Scientist: The target is an archaeal Lrp/AsnC family transcriptional regulator.

Target sequence: MPPFHWYLEGDRVVLNAYVLIKVASGHEKPVLSKLRELNNVDCADLVYGIYDIILKVSVKNVEELDDFVFGVIRQMEGVMETMTCICSGGEKDESS

Starting nanobody, with each chain numbered sequentially: QVQLQESGGGLVQPGGSLRLSCAASGFTFSDHNMSWVRQAPGEGREWVSSISDSGTSAFYAKSVKGRFTIARDNVKNTLYLLMDSLKSDDTAVYYCAKPGDGYGPEGYSWGQGTQVTVSS

Predicted structure:
């Protein structure tokens, strides 16, 4: 019988997410530069489409992700809108 | 009204350490994220670090990661910034900041700042 378990492995659980960012006209490169200076940002790129920047972040969990988005990203000058996409299967799956 | 009072700045040699404090009043401190922001002479304000309302999440600019530590005491309504391995580039006025509910820095409440000078 395979073990059923709810557990955390090791000291840290890494959640990967993408944040889509809409910026005010003329703020694309300044915001991109500032995002790349953030410690837990894996990469940031300008994109074409409804949003202007896509950002990949690594955080411990959803609560830390929300704290980062609301407390850091949304506070940057020129940021007008954010949309968070949590990676499918990025959290531990405790299904048995 | 929101009141933020920074202290603990001073003159220090490169490699030195300082501990900044920010006394907060006029709002429920434990319900709000808090930030440190600095401004060098003739430059714009630069975000340094942020901490979540509970203190469980902390974020740093790459330029200070590993040298600075943000902390808070929700019983004493005090925000801290522990600065180690100080460099001349850290010379600035350091502000305690309470972000607003919206986007961008327009809704921020700021303290008066405390001067940190790292002499070469």
């Amino acid at each position: 019988m395979p073990p059923f378990h709810w557990y955390l492995e090791g000291d840290r659980v890494v959640l990967n997410a993408y944040v889509l960012i809409k910026v005010a006209s003329g703020h694309e490169k300044p915001v991109l530069s500032k995002l790349r200076e953030l410690n837990n940002v894996d990469c940031a790129d300008l994109v074409y489409g409804i949003y202007d920047i896509i950002l990949k972040v690594s955080v411990k969990n959803v609560e830390e992700l929300d704290d980062f988005v609301f407390g850091v990203i949304r506070q940057m000058e020129g940021v007008m809108e954010t949309m968070t996409c949590i990676c499918s299967g990025g959290e531990k799956d405790e299904s048995s | 009204q929101v009141q933020l009072q920074e202290s603990g700045g001073g003159l220090v040699q490169p490699g030195g350490s300082l501990r900044l404090s920010c006394a907060a009043s006029g709002f429920t401190f434990s319900d709000h994220n808090m930030s440190w922001v600095r401004q060098a002479p003739g430059e714009g304000r630069e975000w340094v670090s942020s901490i979540s309302d509970s203190g469980t999440s902390a974020f740093y600019a790459k330029s200070v990661k590993g040298r600075f530590t943000i902390a808070r005491d929700n019983v004493k309504n005090t925000l801290y910034l522990l600065m180690d391995s100080l460099k001349s580039d850290d010379t600035a006025v350091y502000y305690c900041a309470k972000p607003g509910d919206g986007y961008g820095p327009e809704g921020y409440s700021w303290g008066q700042g405390t001067q940190v000078t790292v002499s070469s």

Colleague: Every structure and binding outcome we discuss is a computational prediction, not a measurement.

Scientist: Take the binder's S57→T mutant, in CDR2. Is its predicted binding stronger or weaker?

Colleague: Much weaker, so the starting design remains the current lead. S57 rests against the target's D67 and hydrogen-bonds to it, whereas the mutant has no reliable docked position. Threonine keeps the hydroxyl, so its extra methyl group may be hard to fit beside this helix.

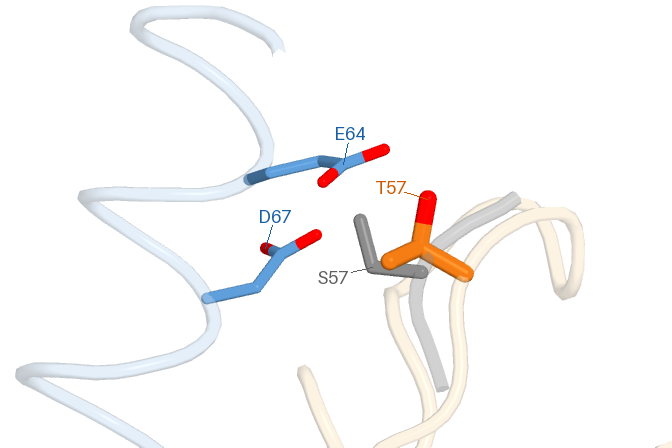
S57→T, with the old side chain in gray, the new one in orange, and target residues E64 and D67 in blue. In every panel, a dashed line is a polar contact in that particular model; the discussion ignores those that don't recur across predictions.

Scientist: Suppose someone swaps in S52→N, also in CDR2. Would that be an upgrade?

Colleague: No, a predicted downgrade, and serine stays. S52 also lies against the target's D67. Asparagine is larger and may fit less easily, but the mutant's placement is too uncertain to show a cause.

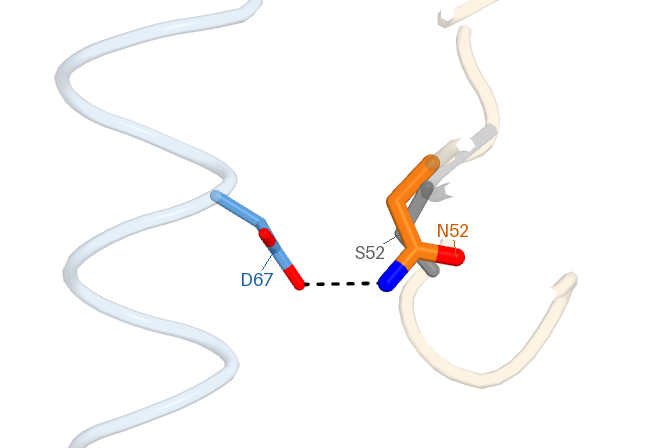
S52→N in the binder, beside target residue D67.

Scientist: Does Y108→L, in CDR3, compromise recognition of the target?

Colleague: Yes, modelled recognition suffers, so the substitution is dropped. Y108 leans on the target's Q75, and with leucine no dependable complex emerges. A flat ring may suit the glutamine's planar amide better than a branched aliphatic group does.

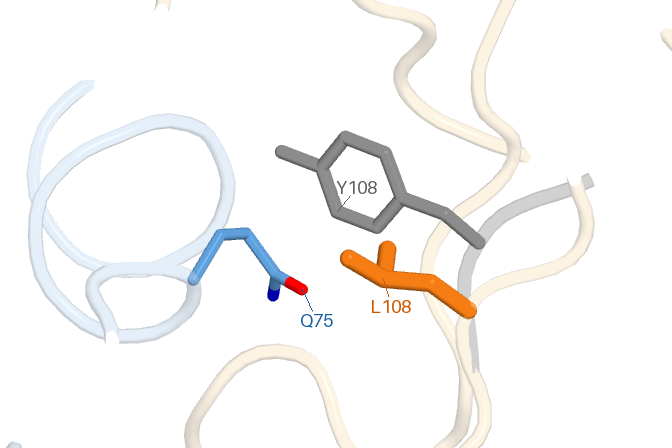
Y108→L in the binder, beside target residue Q75.

Scientist: True or false: the Y108→W mutant and the current lead bind about equally?

Colleague: False; the mutant is predicted to bind far better and becomes the current lead. Tryptophan keeps the packing against the target's Q75 and adds a hydrogen bond to it. Elsewhere, the binder's T56 gains a hydrogen bond to the target's E63. Taken with leucine, this suggests that the position suits a broad aromatic ring with a well-placed donor.

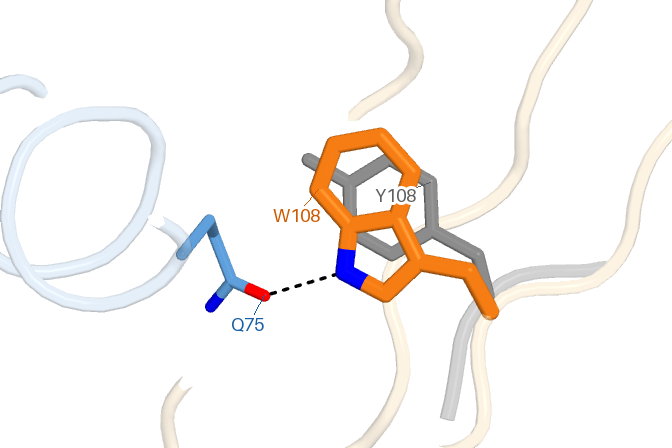
Y108→W in the binder, beside target residue Q75.

Scientist: Following P105→S in CDR3, how does the binder compare with the current lead?

Colleague: Its computed binding is worse, so proline stays. P105 sits against E77 in a target loop, while serine only grazes that residue and the target's Q75. Proline probably supplies both a contact surface and a backbone restraint that serine lacks.

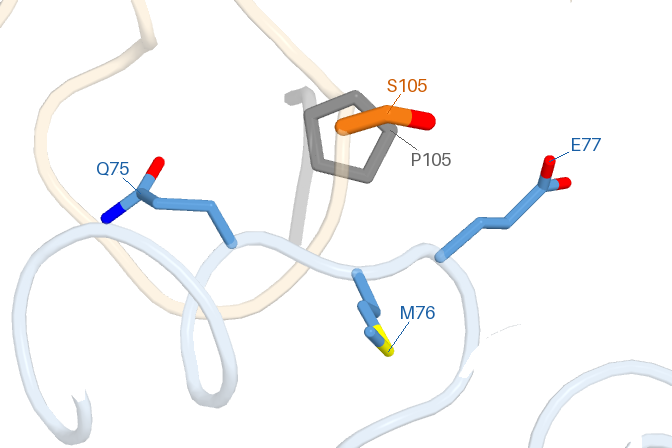
P105→S, shown with target residues Q75, M76 and E77.

Scientist: Consider S52→N with the binder's W108 in place. Stronger or weaker?

Colleague: Neither; predicted binding is about equal, and S52 is retained. Asparagine still touches the target's D67 and now hydrogen-bonds to it, but the bond between binder T56 and target E63 disappears. The gain and loss may cancel. This substitution fares worse in the starting design, so its effect seems to depend on the rest of the binder.

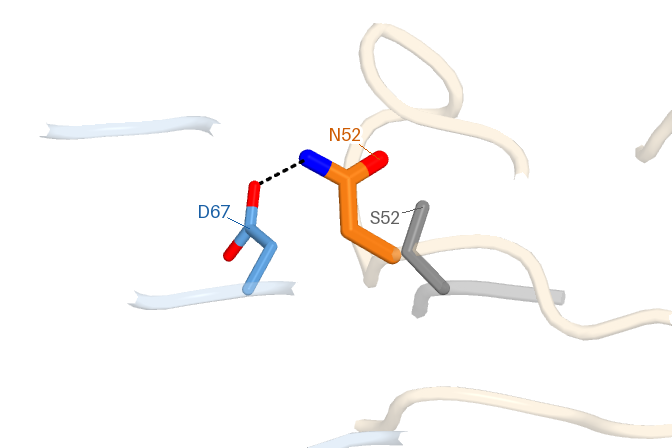
S52→N, shown with target residue D67.

Scientist: Would swapping in P105→L upgrade the binder?

Colleague: No, it is a downgrade in the predictions and is set aside. Leucine meets the target's E77 just as proline does, yet binder T56 loses its hydrogen bond to target E63. Touching E77 is apparently not enough, and proline's hold on the shape of the loop may affect how the whole binder sits.

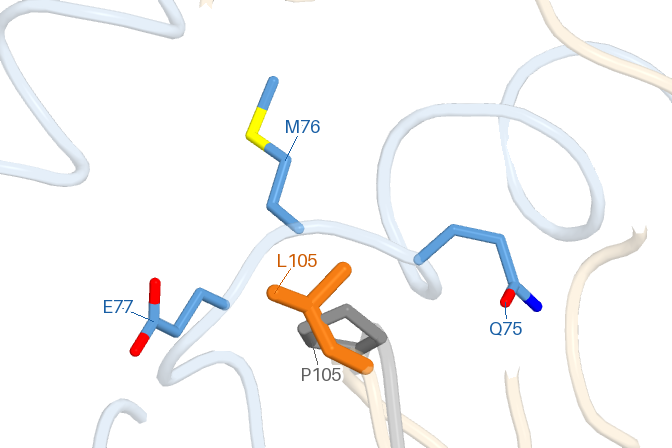
P105→L, shown with target residues Q75, M76 and E77.

Scientist: Does N33→F, in CDR1, compromise recognition?

Colleague: No, predicted recognition improves, and this mutant, carrying F33 and W108, becomes the current lead. N33 hardly reaches the target's G71, whereas phenylalanine settles against its D67, F70 and G71. Glycine has no side chain, so it plausibly leaves a hollow on the helix that a large nonpolar ring can fill.

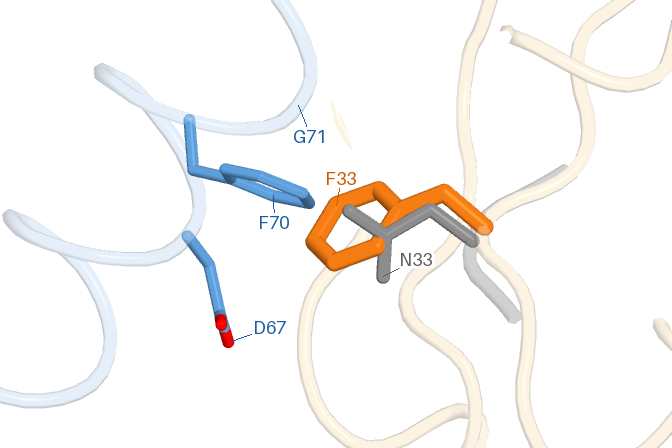
N33→F, shown with target residues D67, F70 and G71.

Scientist: Here is a claim: the CDR3 mutant G104→T binds about as well as the current lead. True or false?

Colleague: False; it is expected to bind far worse, so glycine stays. The backbone of G104 hydrogen-bonds to the backbone of the target's R74. Threonine makes no lasting contact with the target, and the neighbouring binder residue Y103 loses its packing against target E81. The loop probably needs glycine's small size or unusual backbone angles to come this close.

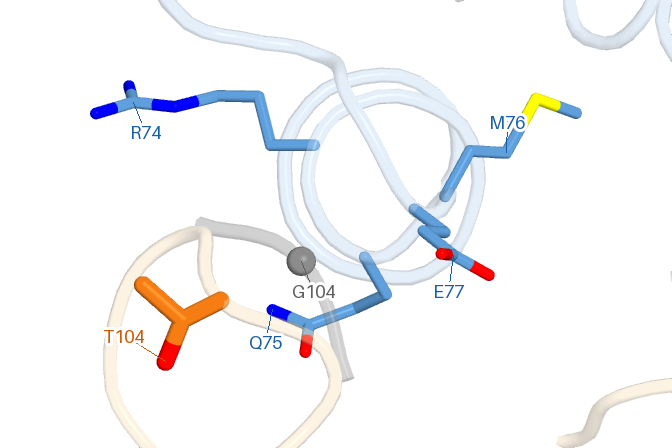
G104→T, shown with target residues R74, Q75, M76 and E77.

Scientist: After Y103→P, next door in CDR3, how does binding compare with the current lead?

Colleague: It is predicted to be far worse, and tyrosine is kept. Y103 hydrogen-bonds to the target's R74 and lies across R74, V79, M80 and E81. Proline merely brushes R74 and V79. It lacks the reach to cover that patch, and it may also bend the loop unfavorably.

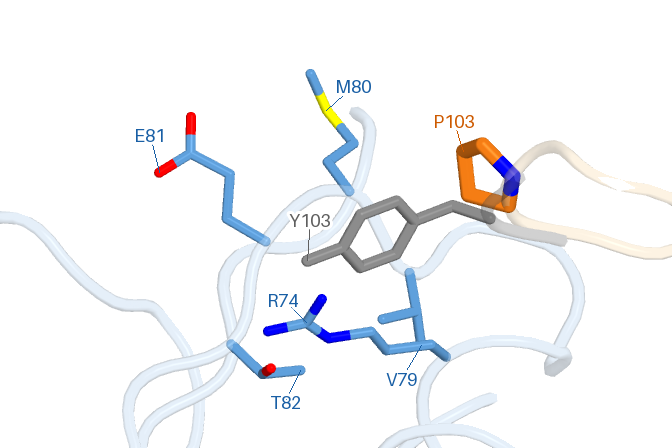
Y103→P, shown with target residues R74, V79, M80, E81 and T82.

Scientist: Back in CDR2, which word fits the binding of the S57→Y mutant, stronger or weaker?

Colleague: Weaker, as modelled, so serine remains. Tyrosine gives up serine's hydrogen bond and packing with the target's D67. Instead it hydrogen-bonds to the target's N61 and E63 and rests against E63 and E64, which apparently does not make up the loss. Together with threonine, this suggests a preference for a small, unbranched donor next to D67.

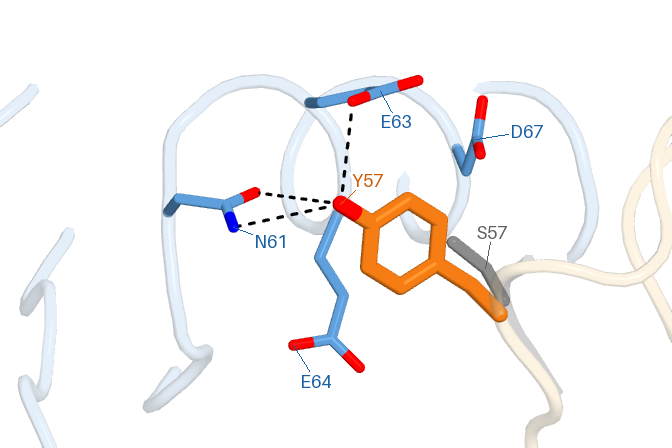
S57→Y, shown with target residues N61, E63, E64 and D67.

Scientist: Suppose F59→E goes into CDR2. Is that an upgrade?

Colleague: No, a large predicted downgrade, and the current lead stands. F59 nestles among E64, D67, F68 and V72 on the target's helix, while the mutant cannot be placed with confidence. Glutamate would remove the ring from the nonpolar F68 and V72 and put a negative charge near the acidic E64 and D67, and either could hurt.

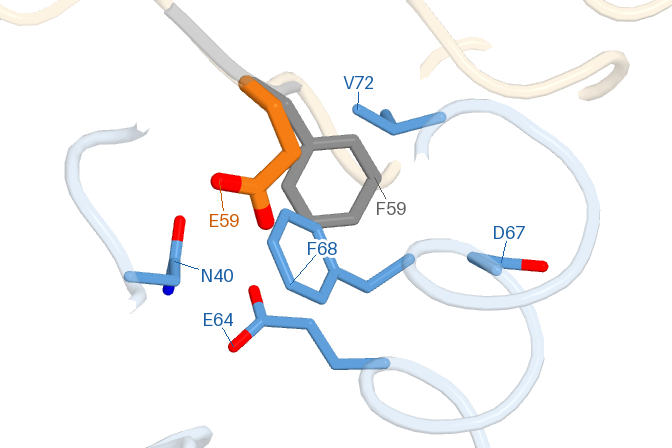
The F59→E mutant laid onto the earlier design's pose, with target residues N40, E64, D67, F68 and V72.

Scientist: Is recognition compromised by P105→Y in CDR3?

Colleague: Yes, severely in the predictions, so it is not kept. Proline's contact with the target's E77 is lost, and tyrosine finds no consistent partner on the target. With serine and leucine also falling short, the likeliest reading is that proline's compact, rigid ring suits this turn, and a bulky aromatic is especially hard to accommodate.

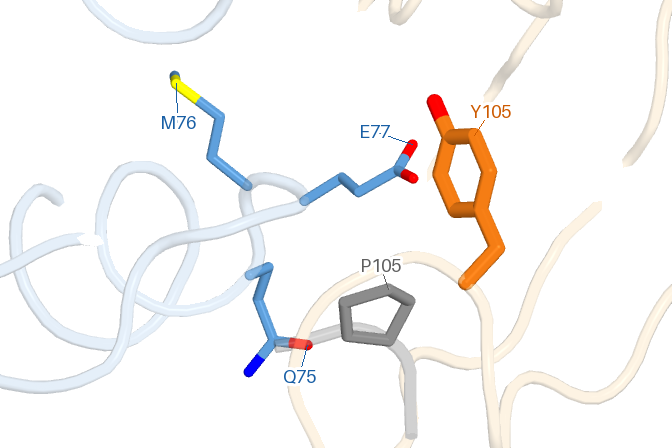
P105→Y, shown with target residues Q75, M76 and E77.

Scientist: True or false: a binder with F59→T is about level with the current lead?

Colleague: False; its computed binding is far worse, and F59 stays. In place of the ring's packing on the target's E64, D67, F68 and V72, there is no trustworthy bound arrangement. Threonine is uncharged, so repulsion cannot be the whole story at this position. Loss of the large nonpolar surface is a likelier common cause.

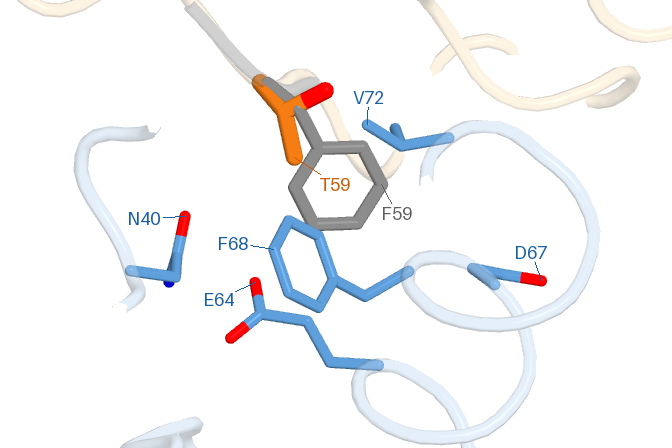
The F59→T mutant laid onto the earlier design's pose, with target residues N40, E64, D67, F68 and V72.

Scientist: Following F59→S, how does the binder compare with the current lead?

Colleague: It is predicted to bind far worse, so the current lead is unchanged. The mutant's position on the target is again unresolved. Serine is small and polar, and presumably cannot span the stretch of target helix from E64 to V72 that phenylalanine covers.

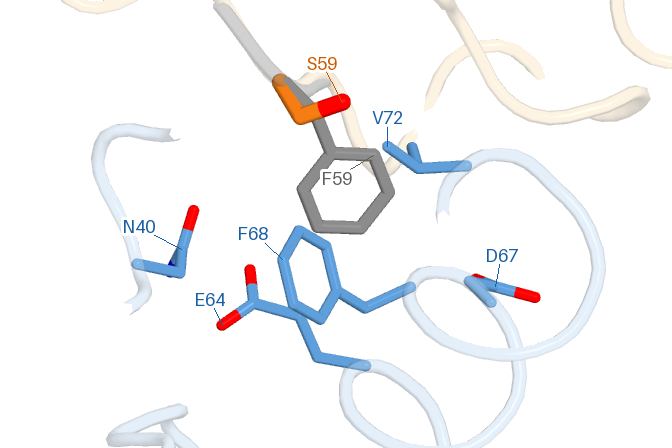
The F59→S mutant laid onto the earlier design's pose, with target residues N40, E64, D67, F68 and V72.

Scientist: Pick the word for binding with P99→Q in CDR3: stronger or weaker?

Colleague: Stronger, by prediction, and this mutant becomes the current lead. P99 rests against the target's Q75, and glutamine trades that contact for a hydrogen bond to the backbone of the target's G71. Its longer, flexible side chain can offer a donor to a backbone carbonyl, which proline cannot, and that may explain the gain.

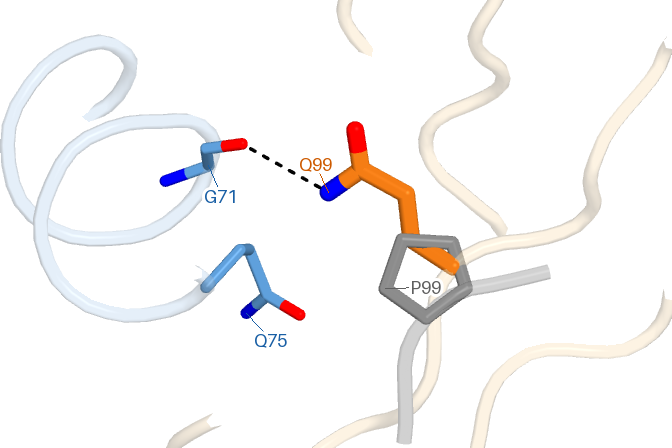
P99→Q, shown with target residues G71 and Q75.

Scientist: Which design ranks best overall?

Colleague: The one combining N33→F, P99→Q and Y108→W. It is predicted to bind far better than the starting design, and its interface is modelled with confidence.

Its sequence: QVQLQESGGGLVQPGGSLRLSCAASGFTFSDHFMSWVRQAPGEGREWVSSISDSGTSAFYAKSVKGRFTIARDNVKNTLYLLMDSLKSDDTAVYYCAKQGDGYGPEGWSWGQGTQVTVSS

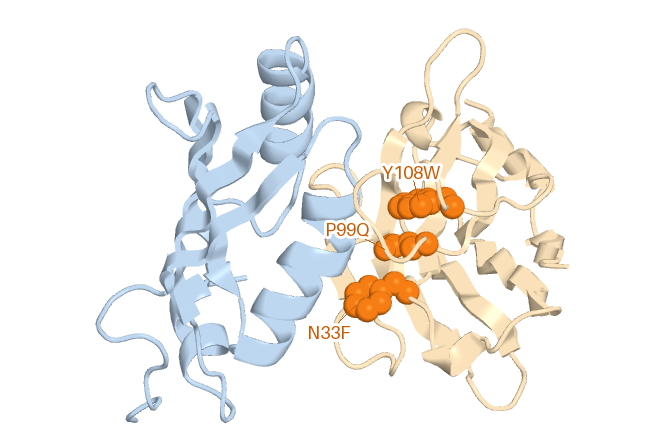
The whole final complex, with the target in pale blue, the binder in pale orange, and the substituted side chains F33, Q99 and W108 as orange spheres.

Scientist: So what does this target want from a binder?

Colleague: The predictions favor aromatic side chains along the target's helical stretch from E63 to Q75. Binder F59 covers the patch around target F68 and V72, binder F33 lies over target D67 and G71, and binder W108 both packs against and hydrogen-bonds to target Q75. Around these rings they favor well-placed polar groups, with small serines at binder positions 52 and 57 beside target D67, and glutamine at 99 reaching the backbone of target G71.

Within the binder's CDR3, they favor a broad tyrosine at 103, glycine at 104 for a close backbone approach, and proline at 105. The binder's framework also takes part, with W47 against target L38 and V72, and Y60, K62 and K65 along target R36 to N39, though no mutant tests those positions.

Scientist: And what should a designer avoid?

Colleague: In the binder, the predictions disfavor small polar or acidic residues at 59, branching or bulk at 57, leucine at 108, and the tested replacements at 103 to 105. They also caution against judging a substitution by its new hydrogen bonds alone, since Y57 and N52 each form new ones while an existing one is lost, and neither improves modelled binding. They favor additions that leave the existing hold on the target's D67 and R74 intact.